The target was an RNA-binding protein from Peptostreptococcaceae, possibly a single domain of it.

Target sequence: MSDEVENWESDIITRDGYFDVLNIKEKYNITDINFIKPGVGETTRVLLRRVPYKILVKDLNDKSLDHIFILAKEKNVEVEQMDLKAYKCCGIIKNMKDI

Starting nanobody, numbered sequentially along its chain: QVQLQESGGGLVQAGGSLRLSCAASGRDVSKFLFGWFRQAPGKEREFVAAVSKSGGSTYYADSVKGRFTISRDNAKNTVFLQMNSLKPEDTAVYYCAGQRVVTSYGRPDLYDYWGKGTQVTVSS

Backbone model:
Amino acid sequence: MSDEVENWESDIITRDGYFDVLNIKEKYNITDINFIKPGVGETTRVLLRRVPYKILVKDLNDKSLDHIFILAKEKNVEVEQMDLKAYKCCGIIKNMKDI
Amino acid sequence: QVQLQESGGGLVQAGGSLRLSCAASGRDVSKFLFGWFRQAPGKEREFVAAVSKSGGSTYYADSVKGRFTISRDNAKNTVFLQMNSLKPEDTAVYYCAGQRVVTSYGRPDLYDYWGKGTQVTVSS
Repeated sequence: MSDEVENWESDIITRDGYFDVLNIKEKYNITDINFIKPGVGETTRVLLRRVPYKILVKDLNDKSLDHIFILAKEKNVEVEQMDLKAYKCCGIIKNMKDI
Repeated sequence: QVQLQESGGGLVQAGGSLRLSCAASGRDVSKFLFGWFRQAPGKEREFVAAVSKSGGSTYYADSVKGRFTISRDNAKNTVFLQMNSLKPEDTAVYYCAGQRVVTSYGRPDLYDYWGKGTQVTVSS
């Protein structure tokens, strides 16, 4: 019996959100999917509470993300554009060196 | 130490063209995101265009899309702004700016390095 259906995939709201997270996991060699924090709320919380490895955004000039750009600058965290389908942004926490 | 120096400004008739250059020197400038901003008298500095560190992504203010083209030559550490179909409202001091740690391209307060500016005047 595959536990994969009941785990992370069952918590994905949309197909596009699922592919956003998988593409990030592959591109950055993330071994623990829980270090991928998609969405404005989760990304903001990551920036307020720690120093993430990187922030991904759909649009580097999205005015609705200005607080994220300011927080990232204050913490010297690079923001990179990525073709996200469902999410406006995502925070990435590396599981070995960023905790 | 990073230095940015603009050149190529001047007086031009409406409908004409100018090409601005920004010479960048210093450590790691090839890894910067570069932008052009402009400031007309009595107005706030506004975003014009930006180019990614690879040169593969370009960004433009709506007011200049289709008329201006930003580019860079990383071999010479030079950023260019080709300005075509110039209008009197394009009259401003144009500034080259750079970000070492890339965040957002459209906010002047997120840029770490600035040139001294070059005047562009478009007469009617």

All structures and binding effects described here were computed, not measured.

## Mutant 1: position 106

The first swap was G to S at position 106 in CDR3, where the glycine backbone hydrogen-bonded to target N61. The mutant underperformed the starting design in silico. Serine bonded to target N61 and K63, but binder R107 stopped packing against target I70, which may have offset the gain.

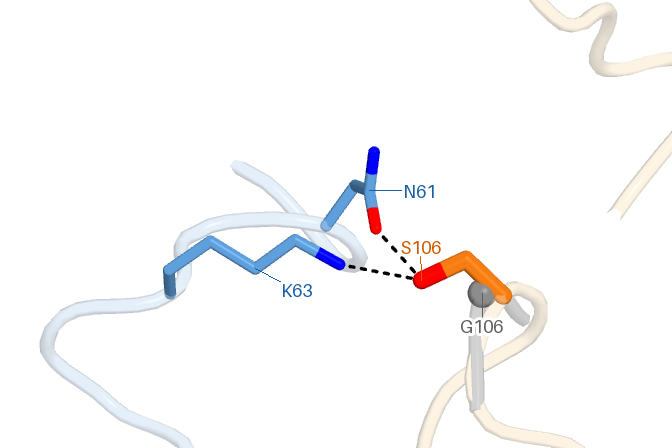
G to S at position 106 beside target N61 and K63, with the old side chain gray, the new one orange and target residues blue. Here and below, any dashes link polar atoms that lie close in one sampled model; the discussion ignores those that don't recur across predictions.

## Mutant 2: position 104

S to M at position 104 replaced a CDR3 serine that hydrogen-bonded to the backbone of target L60 and rested against target F69. In silico, this mutant fell far below the starting design. No reliable binding pose emerged, perhaps because methionine was too long for the space.

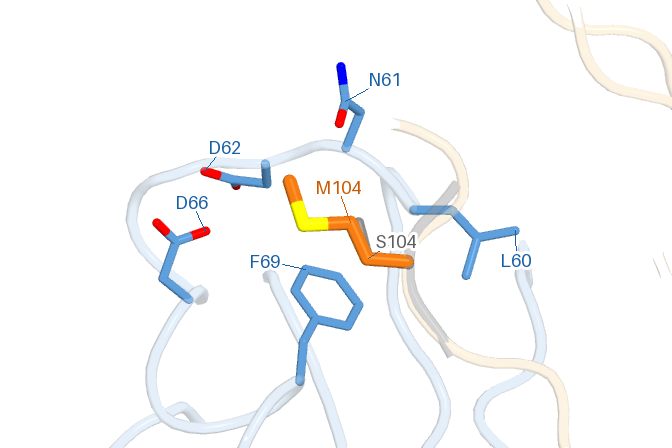
S to M at position 104, with target L60, N61, D62, D66 and F69.

## Mutant 3: positions 53, 59 and 112

Three swaps came together: K to R at position 53, Y to F at 59 and D to I at 112. In CDR2, K53 had no stable partner and Y59 grazed target L60, while D112 in CDR3 formed a salt bridge with target K73. The combination underperformed badly in silico, and the model could not place it with confidence. Losing the salt bridge was a plausible cause, though untested alone.

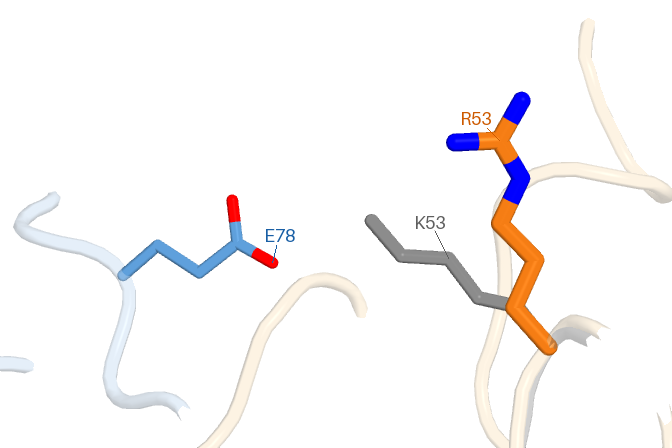
K to R at position 53 near target E78, with the mutant overlaid on the earlier pose.

## Mutant 4: position 104

S to P at position 104 again replaced the serine lying against target L60 and F69. The result was a steep drop in silico, with no dependable pose. Proline lacks a hydroxyl and restricts the backbone, so it may have disturbed the loop's fit.

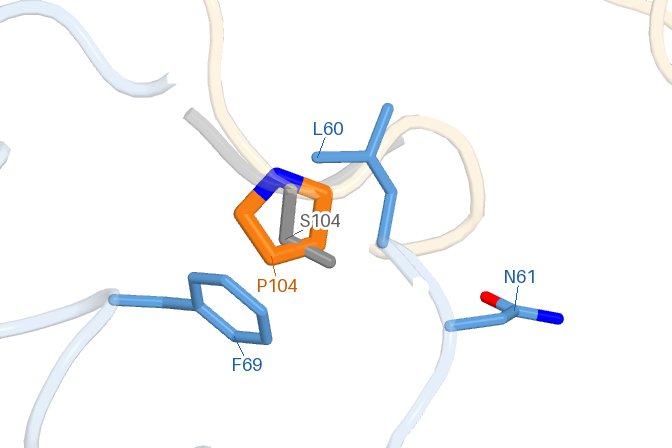
S to P at position 104, with target L60, N61 and F69.

## Mutant 5: position 103

T to S at position 103 removed a methyl group from a CDR3 residue that packed against target A72, K73 and V79. This mutant outperformed the starting design in silico and became the running best. Serine hydrogen-bonded to the backbone of target F69, while binder V101 gained a backbone bond to target K73 and binder R107 settled against target D66. The smaller side chain probably let the loop sit more comfortably along the target helix.

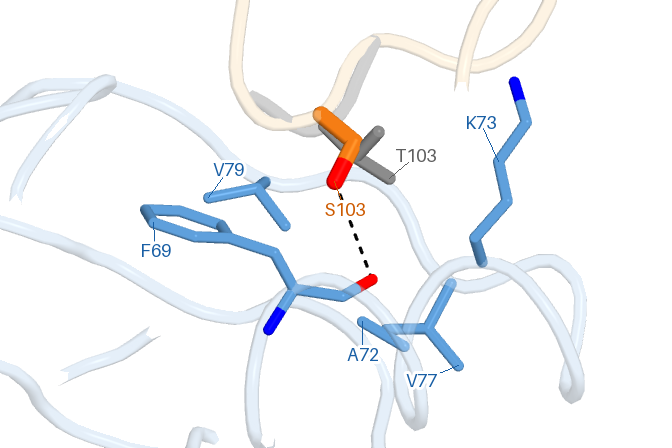
T to S at position 103, with target F69, A72, K73, V77 and V79.

## Mutant 6: position 106

G to S at position 106 returned, now alongside S103, with the glycine backbone still bonded to target N61. It underperformed the running best in silico. Serine again reached target N61 and K63, but binder S104 lost a hydrogen bond it had been making to N61, suggesting that one interaction had been traded for another.

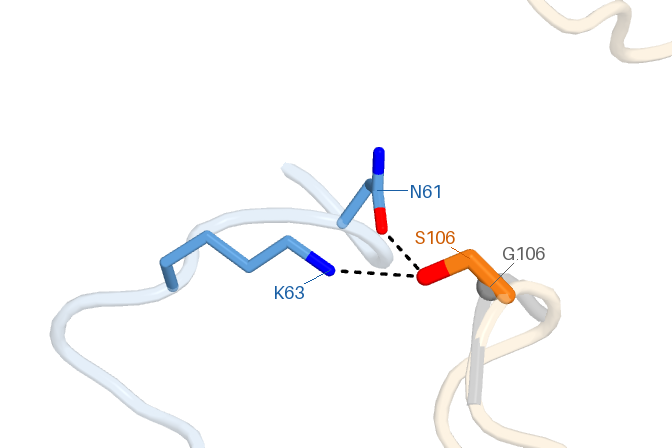
G to S at position 106, with target N61 and K63.

## Mutant 7: position 105

Y to V at position 105 replaced a CDR3 ring that lay against target L60 and N61. In silico the mutant outperformed the running best and took its place. Valine kept that packing and added a backbone-to-backbone hydrogen bond with L60. Binder Y59 also packed against L60 and binder L110 against target F69, although binder S104 and G106 lost their bonds to N61. Valine favors an extended backbone, which may have helped the two chains pair.

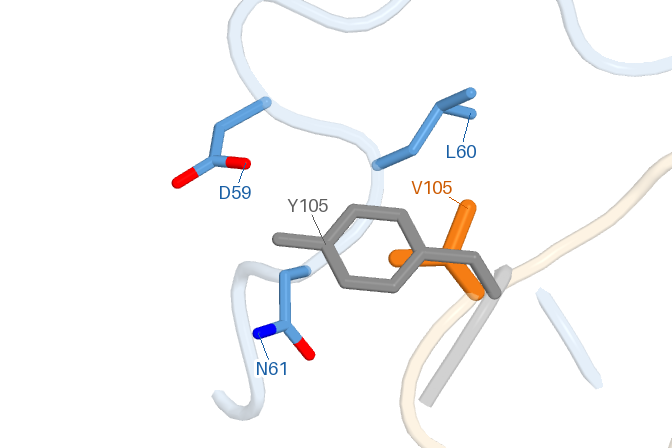
Y to V at position 105, with target D59, L60 and N61.

## Mutant 8: position 33

L to P at position 33 changed a CDR1 residue with no lasting target contact. The mutant roughly matched the running best in silico and was not kept. Proline made no stable contact either, yet binder V101 let go of target K73, N76 and E78 while binder V102 packed against target L60 and V79. These indirect changes apparently balanced out.

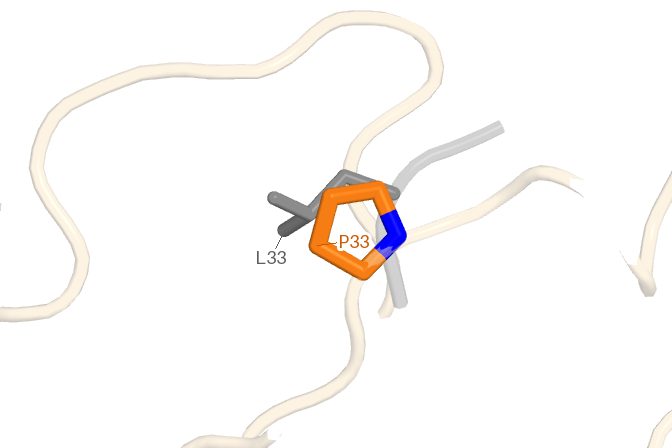
L to P at position 33, with no target residue near enough to draw.

## Mutant 9: positions 33, 52 and 106

This mutant combined L to P at position 33, S to D at 52 in CDR2 and G to S at 106. Neither L33 nor S52 had a stable partner, and G106 now only brushed target L60 and N61. It outperformed the running best in silico, and all three swaps were carried forward.

S106 hydrogen-bonded to target N61 and K63, P33 and D52 made no lasting contact, and the shift from binder V101 to V102 recurred. With V105 in place, the neighboring bonds to N61 were already gone, so serine may have had less to disrupt than before. Still, no single swap could be credited.

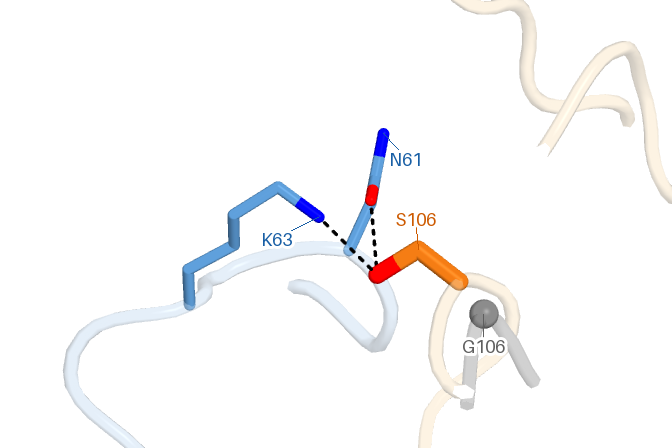
G to S at position 106 in the combined mutant, with target N61 and K63.

## Mutant 10: positions 103, 106 and 107

The swaps were S to D at position 103, S to E at 106 and R to F at 107. S103 lightly touched target L60 and F69, S106 bonded to target N61 and K63, and R107 formed a salt bridge with target D66. In silico, the mutant underperformed by a wide margin and had no credible pose. Adding acids while removing the arginine probably suited the acidic D66 poorly.

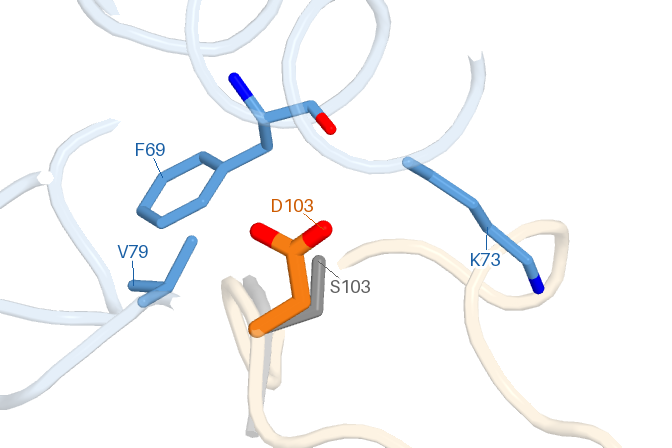
S to D at position 103 with target F69, K73 and V79, the mutant overlaid on the earlier pose.

## Mutant 11: position 110

L to R at position 110 replaced a CDR3 leucine packed against target K73. The mutant landed far below the running best in silico. Arginine formed a salt bridge with target D66, and binder S57 and Y59 gained hydrogen bonds, but binder R107 lost its packing on D66. The arginines may have competed, and leucine likely suited the hydrocarbon stem of K73 better.

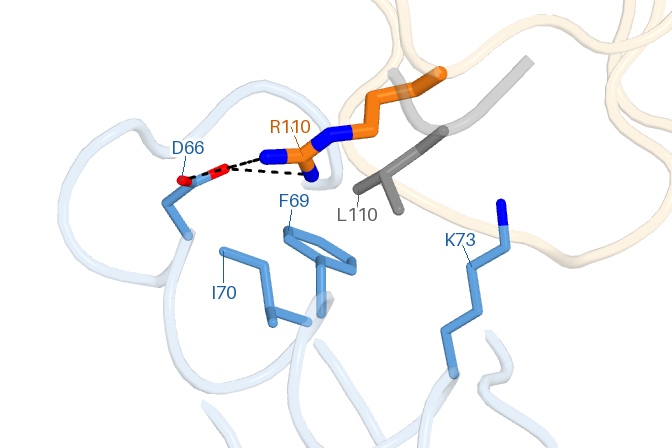
L to R at position 110, with target D66, F69, I70 and K73.

## Mutant 12: positions 59, 106 and 109

Y to K at position 59 came with S to N at 106 and D to Y at 109. Y59 packed against target L60, S106 bonded to target N61 and K63, and D109 in CDR3 had no stable partner. Together they underperformed heavily in silico.

The pose moved, with Y109 reaching target D66, I70 and K73 and N106 bonding only to N61. Binder residues 59 and 102 lost their hold on L60, as did the V105 backbone. The new contacts apparently could not make up for loosening that grip.

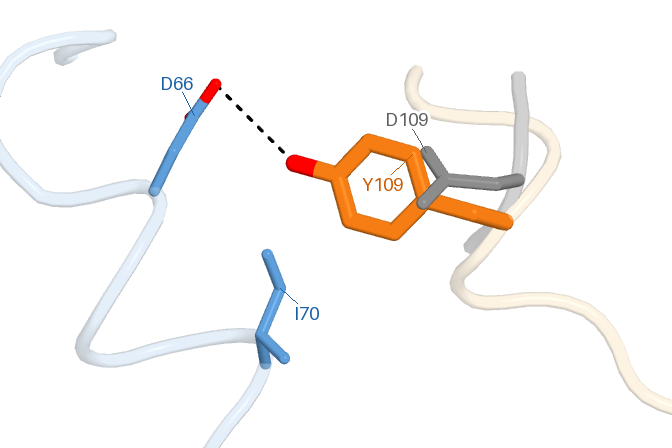
D to Y at position 109, with target D66 and I70.

## Mutant 13: positions 102, 107 and 110

This set comprised V to I at position 102, R to G at 107 and L to I at 110. V102 packed against target L60 and V79, R107 paired with target D66, and L110 leaned on target K73. The mutant underperformed sharply in silico, and its placement was uncertain. Removing arginine was the most drastic chemical change, but either isoleucine could have contributed.

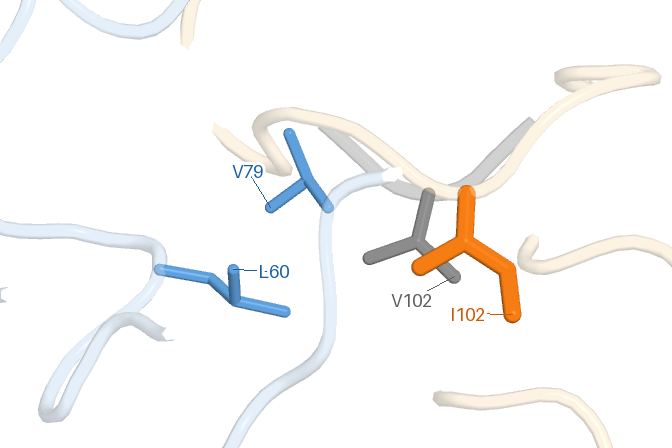
V to I at position 102 with target L60 and V79, the mutant overlaid on the earlier pose.

## Mutant 14: position 104

S to W at position 104 replaced the serine, still against target F69, with a large ring system. In silico it trailed the running best by far. As with methionine, no trustworthy pose was found, consistent with a cramped site.

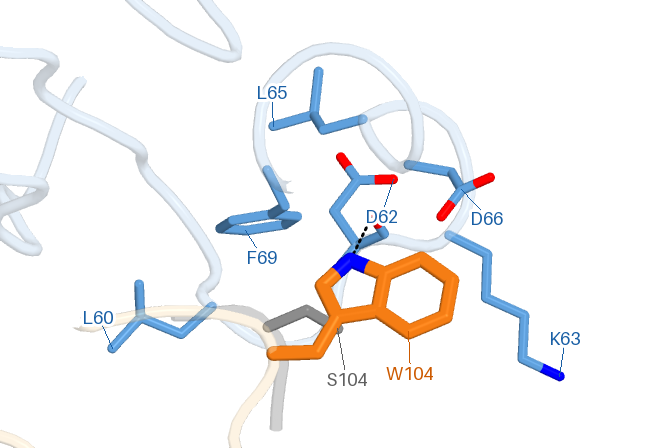
S to W at position 104, with target L60, D62, K63, L65, D66 and F69.

## Mutant 15: positions 59, 106 and 112

The swaps were Y to I at position 59, S to G at 106 and D to Y at 112. The old residues respectively packed against target L60, bonded to target N61 and K63, and paired with target K73. This mutant greatly underperformed in silico and gave no convincing pose. Losing both the hydroxyl at 106 and the charge at 112 may have been too costly.

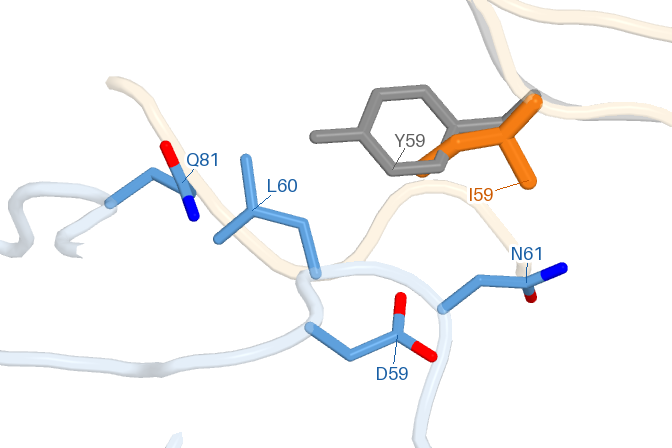
Y to I at position 59 with target D59, L60, N61 and Q81, the mutant overlaid on the earlier pose.

## Mutant 16: positions 59, 103 and 104

Y to W at position 59 accompanied S to R at 103 and S to K at 104. Y59 lay against target L60, S103 skimmed target L60 and F69, and S104 packed against F69. Performance in silico dropped steeply, and the model settled on no reliable pose. Long, charged side chains probably crowded the serines' space, though the swaps were not separated.

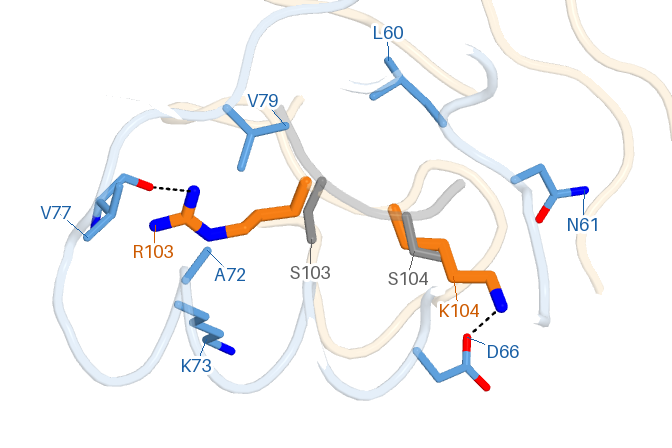
S to K at position 104 and S to R at 103, with target L60, N61, D66, A72, K73, V77 and V79.

## The final design

Mutant 9 was the best overall, far outperforming the starting design in silico with a confidently predicted interface. It carried L to P at position 33, S to D at 52, T to S at 103, Y to V at 105 and G to S at 106.

Final sequence: QVQLQESGGGLVQAGGSLRLSCAASGRDVSKFPFGWFRQAPGKEREFVAAVDKSGGSTYYADSVKGRFTISRDNAKNTVFLQMNSLKPEDTAVYYCAGQRVVSSVSRPDLYDYWGKGTQVTVSS

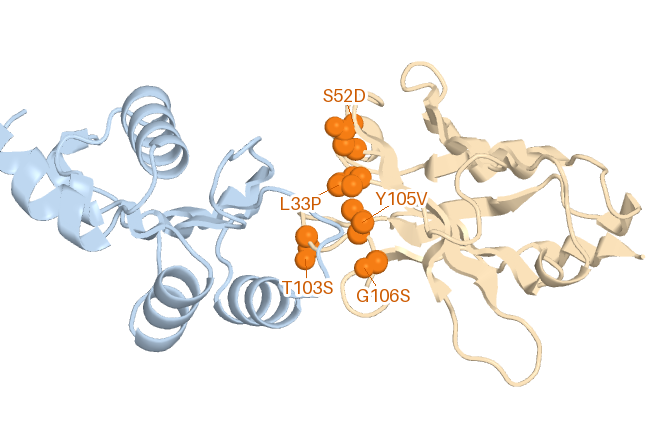
The final complex, with the target pale blue, the binder pale orange and side chains that differ from the start as orange spheres.

## What this target wants

The predictions favored an interface carried mainly by CDR3. On the target's loop, they favored hydrophobic packing around L60 from binder Y59, V102 and V105, with the V105 backbone also bonded to it. Serine at binder position 106 engaged target N61 and K63, but appeared in an improved design only alongside V105, P33 and D52.

Along the target's helix, they favored small serines at binder positions 103 and 104 near F69, a positive R107 opposite D66, and a hydrophobic L110 and negative D112 against K73. The evidence for those salt bridges came only from combined swaps. The predictions argued against bulk or proline at binder position 104, arginine at 110, and new contacts gained at the expense of the hold on target L60.